# Fitting a minibinder to an archaeal translation factor

Asp77 sits on a strand of our target, translation initiation factor 5A from Candidatus Lokiarchaeota, with a second acid, Asp79, close by. The site continues across Val76, His86 and Met88 to the aromatic ring of Tyr93.

The target sequence: MARKTANNLKKGNYFIFEGEPYLVSTNDHSKSGKHGHAKSRIGCQGLFTKKKKSMTFTADTSLDVPEIEKKSGQLVDIDDQGQIVHVMDLETYETMELMYPFEEDELNLKKLEELMHDHDLQGETTIEFWTVMGKSFVTRVNLPK

The starting binder, a 93-residue miniprotein: SLKREMKEILRKKKVEFEAPVEKVDHREAPRSREALKEFRKVIIKLLRIINRADRGPLSDDEVRELLEKIKEENKDNPAIKKVIEELLEIVNQ

The two are predicted to dock like this:
Amino acid sequence: MARKTANNLKKGNYFIFEGEPYLVSTNDHSKSGKHGHAKSRIGCQGLFTKKKKSMTFTADTSLDVPEIEKKSGQLVDIDDQGQIVHVMDLETYETMELMYPFEEDELNLKKLEELMHDHDLQGETTIEFWTVMGKSFVTRVNLPK
Amino acid sequence: SLKREMKEILRKKKVEFEAPVEKVDHREAPRSREALKEFRKVIIKLLRIINRADRGPLSDDEVRELLEKIKEENKDNPAIKKVIEELLEIVNQ
């Protein structure tokens, strides 16, 4: 398990807290007074719970960083009601269910919306996804040219 | 469930079809890169139909009709025809 200090986490990094991976959105550094300890105030969102949180650590607090498995799949279907993207895993040939991107990923969410209205385009679309601690989610929608 | 059984058939068939070309079957058409791409496109189309049926908007009759349509569109491809015939047997049970 890799580790990073709280002060070295950047937007787009993940860290594990209380058994859940969190995606970092912000990291504000501060120091209280001349003799105070440096602190990192991390804005983040839980991958599983989708809950946004602000966590404060001393800057040198060591945090576990989850292993990220990066994969690609052929788009099979989009279930907007269930917020699930169905793909065929290009390595295992199994069909898989992926969670939607976070709400803040406006670009990829817009692409998924376009694809819901164009079934022929779906058949030419690949999905990049990450598996983190047993859960898989869309990281990039690759529309054909 | 019935739809899960069909998904498993499709998974197995695409693995068999996309296996390395060094395994030659003289009774089947040669597997070119273009043939593999075409086969994959049809398999994905079939998976999409089954996924939508599994979520409830398609009846078994509608699935059968779509499968028959895709079979006719691919009548000159024996591997695809056989896969669809296997799916139709499951739907017709």
């Amino acid at each position: 398990m890799a580790r990073k200090t709280a002060n070295n986490l950047k937007k787009g990094n993940y860290f594990i807290f209380e058994g859940e991976p969190y995606l970092v959105s912000t990291n504000d550094h501060s120091k209280s007074g001349k003799h105070g300890h440096a602190k990192s105030r991390i804005g983040c969102q839980g991958l599983f719970t989708k809950k946004k949180k602000s966590m404060t650590f001393t800057a040198d607090t060591s945090l576990d960083v989850p292993e990220i498995e990066k994969k690609s799949g052929q788009l099979v279907d989009i279930d907007d009601q269930g917020q699930i993207v169905h793909v065929m895993d290009l390595e295992t040939y199994e069909t898989m269910e992926l969670m939607y991107p976070f709400e803040e990923d406006e670009l990829n969410l817009k692409k998924l919306e376009e694809l819901m209205h164009d079934h022929d385009l779906q058949g030419e679309t690949t999905i990049e996804f990450w598996t983190v601690m047993g859960k898989s989610f869309v990281t990039r929608v690759n529309l054909p040219k | 469930s019935l739809k899960r059984e069909m998904k498993e058939i499709l998974r197995k068939k695409k693995v068999e079809f996309e296996a390395p070309v060094e395994k030659v079957d003289h009774r089947e058409a040669p597997r070119s890169r273009e043939a593999l791409k075409e086969f994959r496109k049809v398999i994905i189309k079939l998976l999409r139909i089954i996924n939508r049926a599994d979520r409830g908007p398609l009846s078994d009759d509608e699935v059968r009709e779509l499968l028959e349509k895709i079979k006719e569109e691919n009548k000159d491809n024996p591997a695809i025809k056989k896969v669809i015939e296997e799916l139709l047997e499951i739907v017709n049970q």

The binder's second helix lies against the acidic strand, while its first reaches Tyr93. Each design edits the parent sequence, meaning the best binder so far, and is compared with it. Every structure and binding effect here is computed, not measured.

## The second helix and the acidic strand

Does valine in place of the binder's Asn51, which rests against the target's His86, sacrifice binding strength? No, predicted strength improves greatly. Val51 keeps the His86 contact, and the binder's Arg48 gains a hydrogen bond to the backbone of target Val76. A small nonpolar group probably suits this spot better than an amide, which is costly to strip of water. This design becomes the parent sequence.

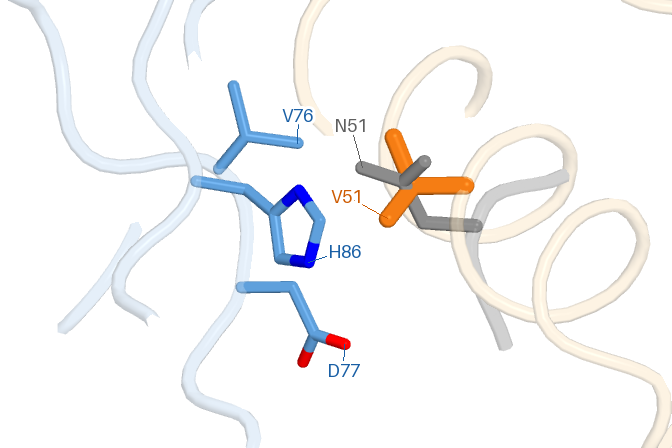
Valine in place of Asn51 near target Val76, Asp77 and His86, with the old side chain gray, the new one orange and target residues blue. Here and below, any dashes link polar atoms that lie close in one sampled model; the text goes by what most predictions agree on, which may be fewer bonds.

The binder's Ile44 nestles among the target's Gln74, Val76 and Met88, so what verdict would you give leucine there? Neutral; modelled binding is flat. Leu44 keeps Gln74 but trades the other partners for Gly123, and the binder's Arg48 loses a hydrogen bond to the target's His119 backbone. The similarly greasy side chain seems to find an equivalent fit. Isoleucine stays.

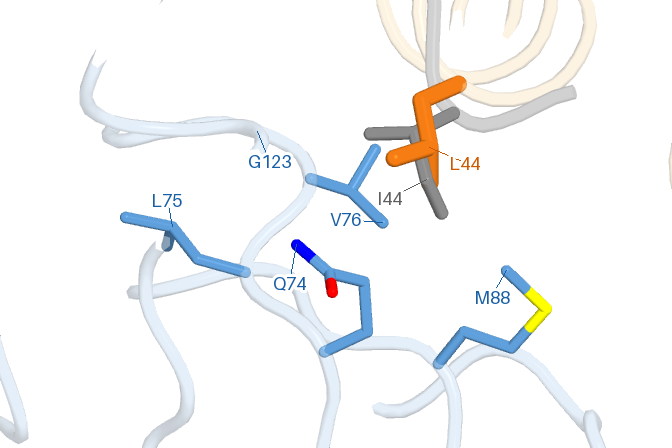
Leucine in place of Ile44, with target Gln74, Leu75, Val76, Met88 and Gly123.

Does glycine in place of the binder's Arg52, which lies against target Asp77 in a salt bridge, leave binding intact? No, it severely impairs predicted binding, and no reliable bound arrangement emerges. Glycine removes the charge pairing and also tends to destabilize helices, so either effect could be responsible.

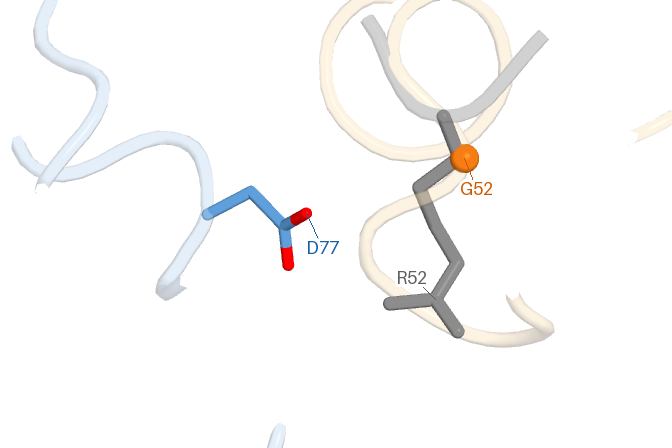
Glycine in place of Arg52, overlaid on the parent's pose beside target Asp77.

## The first helix, around Tyr93 and Thr95

The binder's Arg11 leans on the target's Tyr93 and Glu94. Does methionine in its place sacrifice strength? Yes, computed binding weakens. Met11 still meets Tyr93 but lets go of Glu94, suggesting that arginine's reach or positive charge is useful beside that acid.

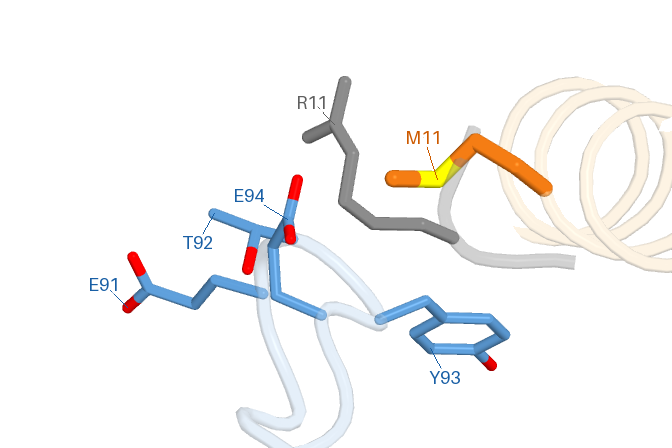
Methionine in place of Arg11, with target Glu91, Thr92, Tyr93 and Glu94.

What verdict would you give leucine in place of the binder's Lys7, which only grazes target Thr95? Unfavourable; predicted binding goes down. Leucine makes equally faint contact, while the binder's Arg48 loses its hydrogen bond to the target's His119 backbone. Nothing at position 7 itself explains the drop.

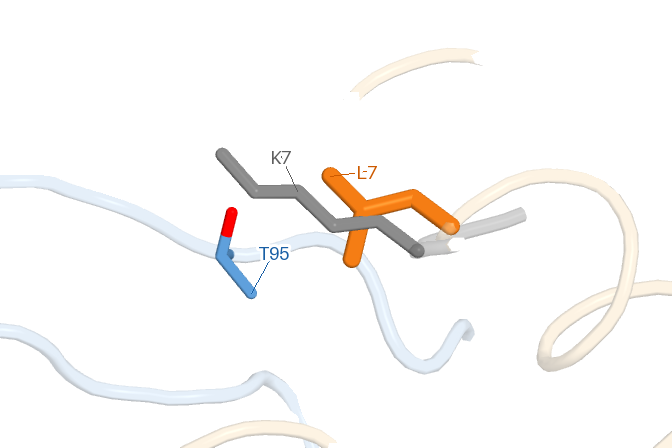
Leucine in place of Lys7, beside target Thr95.

Does glutamine in place of the binder's Arg11, the neighbour of target Tyr93 and Glu94, leave binding intact? No, it impairs binding in the model. Gln11 retains only Tyr93, and the binder's Leu47 slips away from target Met88. Both a polar and a nonpolar substitute have now lost Glu94, which again points to arginine's length or charge.

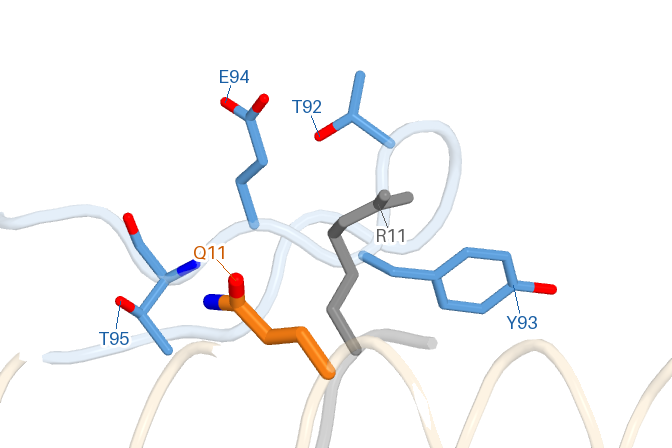
Glutamine in place of Arg11, with target Thr92, Tyr93, Glu94 and Thr95.

## The arginines facing Asp77 and Asp79

The binder's Arg48 hydrogen bonds to the target backbone at Val76 and His119, and rests on Asp77 and His119. Does tyrosine in its place sacrifice strength? Yes, predicted strength falls sharply, and the binder has no dependable placement. Tyrosine's rigid ring and terminal hydroxyl may be unable to reach suitable partners here, though without a trustworthy structure that remains a guess.

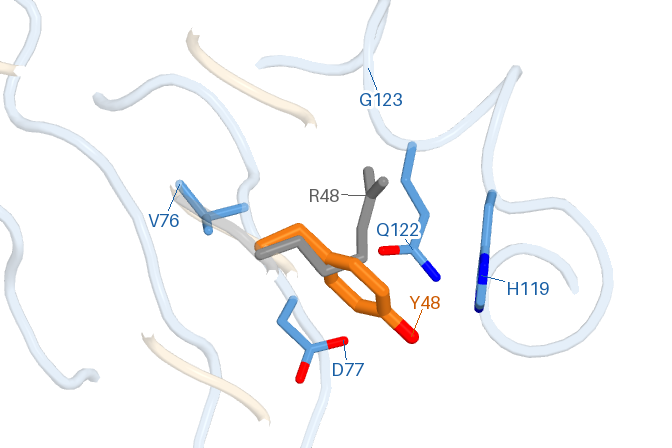
Tyrosine in place of Arg48, overlaid on the parent's pose with target Val76, Asp77, His119, Gln122 and Gly123.

What verdict would you give aspartate in place of the binder's Arg55, which forms salt bridges with target Asp77 and Asp79? Strongly unfavourable; computed binding plunges, and the way the two proteins meet becomes uncertain. The edit puts a negative charge opposite an acidic patch, so repulsion is the likely cause.

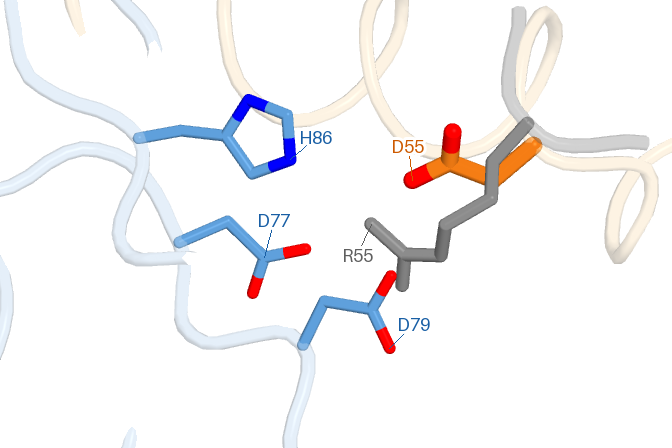
Aspartate in place of Arg55, with target Asp77, Asp79 and His86.

Does tryptophan in place of that same salt-bridging Arg55 leave binding intact? Yes, predicted binding is essentially untouched. Trp55 hydrogen bonds to the target's Asp77 and lies against Asp79 and His86, while the binder's Arg48 and Val51 settle onto target Val76. A broad ring with a hydrogen bond donor can apparently stand in for the charge. With no clear gain, the parent sequence keeps arginine.

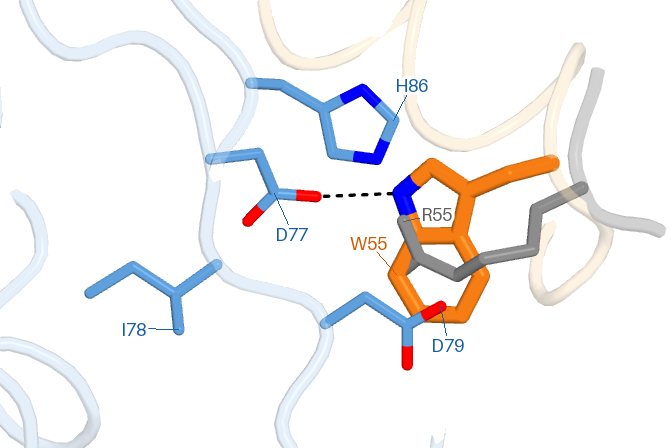
Tryptophan in place of Arg55, with target Asp77, Ile78, Asp79 and His86.

## Around Met88 and Thr95

The binder's Lys14 lies across the target's Met88 and Tyr93. Does methionine in its place sacrifice strength? No, modelled strength improves by a wide margin. Met14 keeps both partners and the binder's Glu18 joins it on Tyr93, although Arg48 gives up its hydrogen bond to the target's His119 backbone. Methionine plausibly offers lysine's flexible reach without pressing a charge against a hydrophobic surface. This design, carrying Val51 and Met14, becomes the parent sequence.

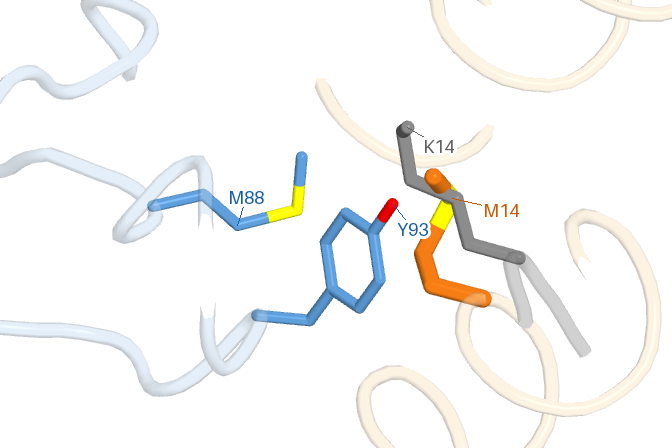
Methionine in place of Lys14, with target Met88 and Tyr93.

On this parent, the binder's Lys7 still just brushes target Thr95. What verdict would you give leucine in its place now? Neutral; predicted binding is flat. Leu7 sits more firmly on Thr95, and the binder's Lys3 gains a salt bridge to target Glu97, without a net benefit. The same edit hurt earlier, so its effect seems to depend on the surrounding sequence. Lysine stays.

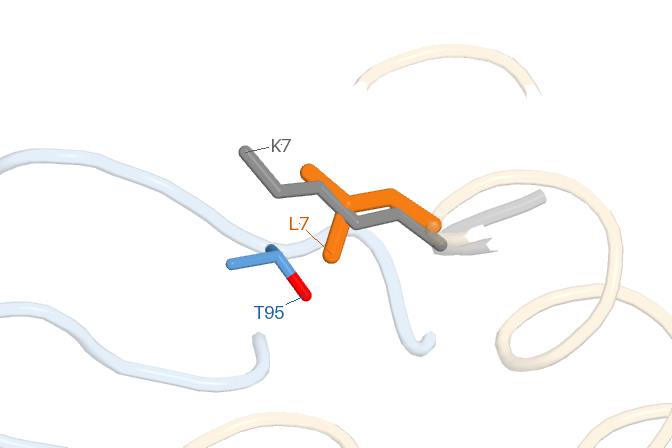
Leucine in place of Lys7 on the Met14 parent, beside target Thr95.

Does histidine in place of the binder's Ile44, tucked against target Gln74, Val76 and Met88, leave binding intact? No, it impairs computed binding. His44 keeps Gln74 and Val76, reaches Gly123 and hydrogen bonds to the Leu75 backbone, but leaves Met88. The binder's Arg48 also rearranges, forming a salt bridge to target Asp77 and a hydrogen bond to His119. Leucine left Met88 without penalty, so the likelier problem is a polar ring in a partly greasy spot.

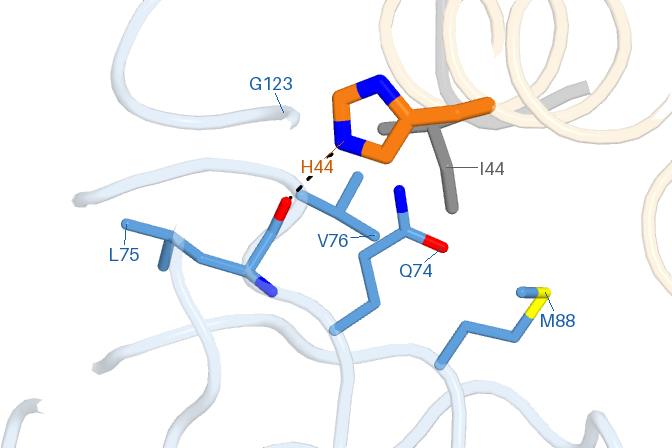
Histidine in place of Ile44, with target Gln74, Leu75, Val76, Met88 and Gly123.

## Along both helices

The binder's Arg4 makes no lasting contact with the target. Does glutamate in its place sacrifice strength? No, predicted strength is preserved. Glu4 also stays clear of the target, presumably too far away for the reversed charge to matter. The edit is not carried forward.

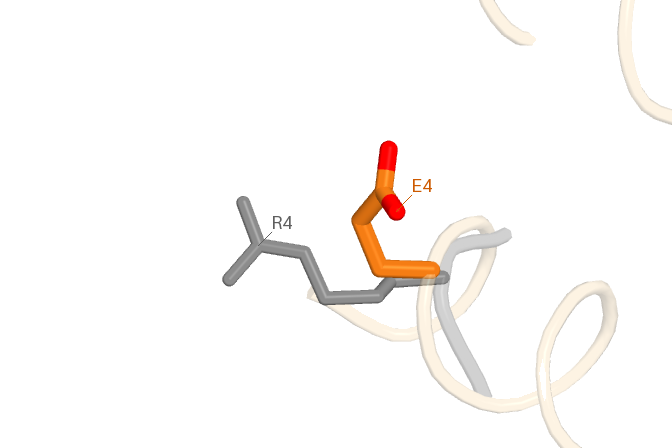
Glutamate in place of Arg4, with no target residue near enough to draw.

What verdict would you give isoleucine in place of the binder's Val15, which touches target Tyr93? Neutral; modelled binding holds level. Ile15 meets the same ring, and its extra carbon appears to add nothing useful. Valine remains.

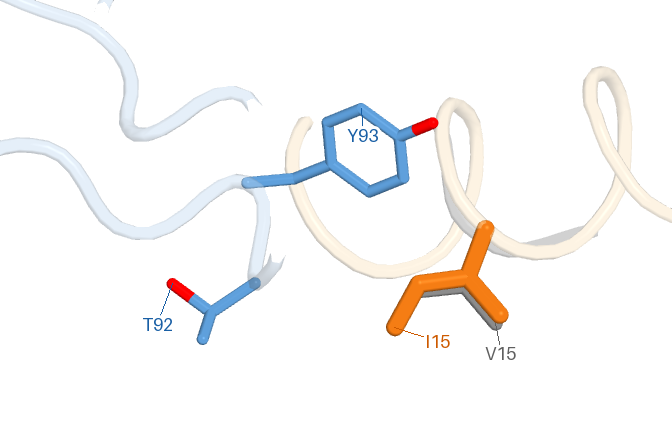
Isoleucine in place of Val15, with target Thr92 and Tyr93.

Does asparagine in place of the binder's Lys41, which has no consistent target partner, leave binding intact? Yes, computed binding hardly moves. Asn41 skims the target's Gly123, probably too lightly to count, and the parent sequence is unchanged.

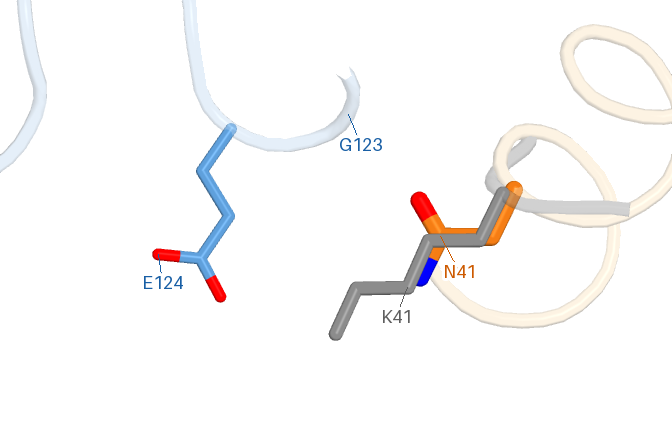
Asparagine in place of Lys41, with target Gly123 and Glu124.

In this parent, the binder's Arg48 hydrogen bonds to the target's Val76 backbone and rests on Asp77. Does tryptophan in its place sacrifice strength? No, predicted strength is preserved. Trp48 covers both residues and hydrogen bonds to Asp77. Tyrosine's poor showing therefore does not reflect a ban on aromatic rings. Tryptophan may position its donor better, but the two were tried on different parents. Arginine is retained.

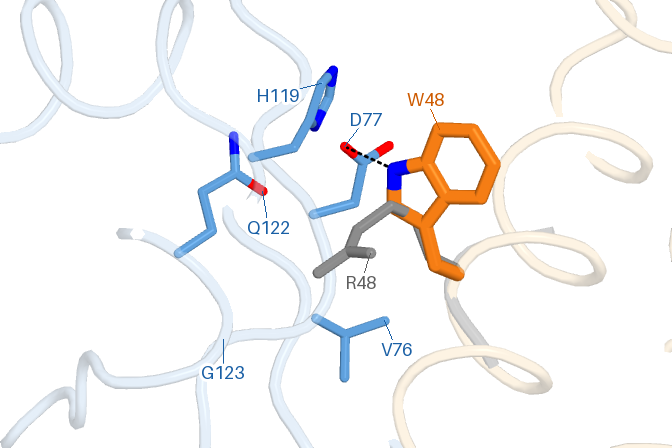
Tryptophan in place of Arg48, with target Val76, Asp77, His119, Gln122 and Gly123.

What verdict would you give valine in place of the binder's Ile43, which makes only glancing contact with target Met88? Neutral; predicted binding is flat. Val43 is just as marginal, so the missing carbon was probably doing little. Isoleucine stays.

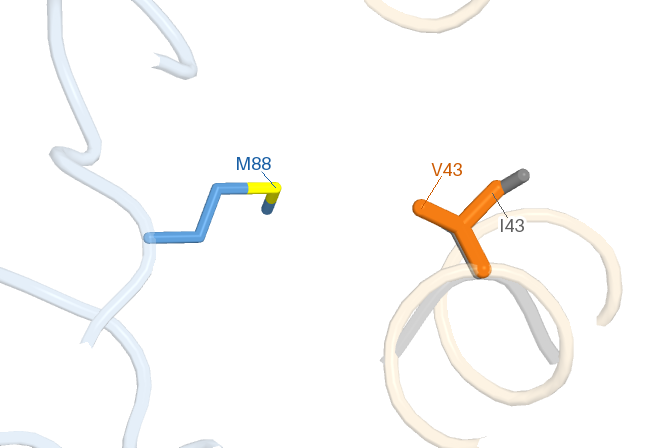
Valine in place of Ile43, beside target Met88.

## What this target wants from a binder

The best design carries valine in place of Asn51 and methionine in place of Lys14. It has a confidently modelled interface and is predicted to bind far better than the start.

Its sequence: SLKREMKEILRKKMVEFEAPVEKVDHREAPRSREALKEFRKVIIKLLRIIVRADRGPLSDDEVRELLEKIKEENKDNPAIKKVIEELLEIVNQ

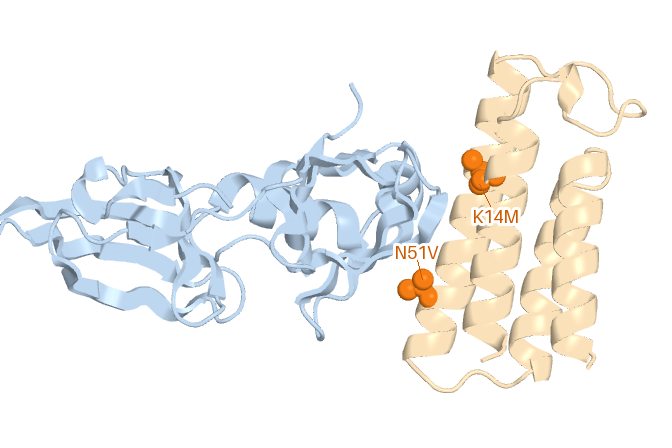
The whole final complex, with the target pale blue, the binder pale orange and the side chains that differ from the start as orange spheres.

The predictions favour nonpolar side chains over the target's hydrophobic and ring-bearing residues: methionine at binder position 14 across Met88 and Tyr93, valine at 51 against His86, and isoleucine or leucine at 44 near Gln74. The binder's Val15, Glu18, Arg40 and Leu47 fill out this surface, though only position 15 was tested.

Facing the target's acids, the predictions favour large hydrogen bond donors. Keep arginine at binder position 52 for Asp77 and at 11 beside Tyr93 and Glu94. Arginine also suits 48 and 55, where tryptophan is a comparable alternative when tried singly.

The same predictions argue against aspartate at 55, glycine at 52, tyrosine at 48, histidine at 44, and methionine or glutamine at 11. Edits at the binder's fringe positions 4, 7, 41 and 43 bring no computed gain, and leucine at 7 can do harm.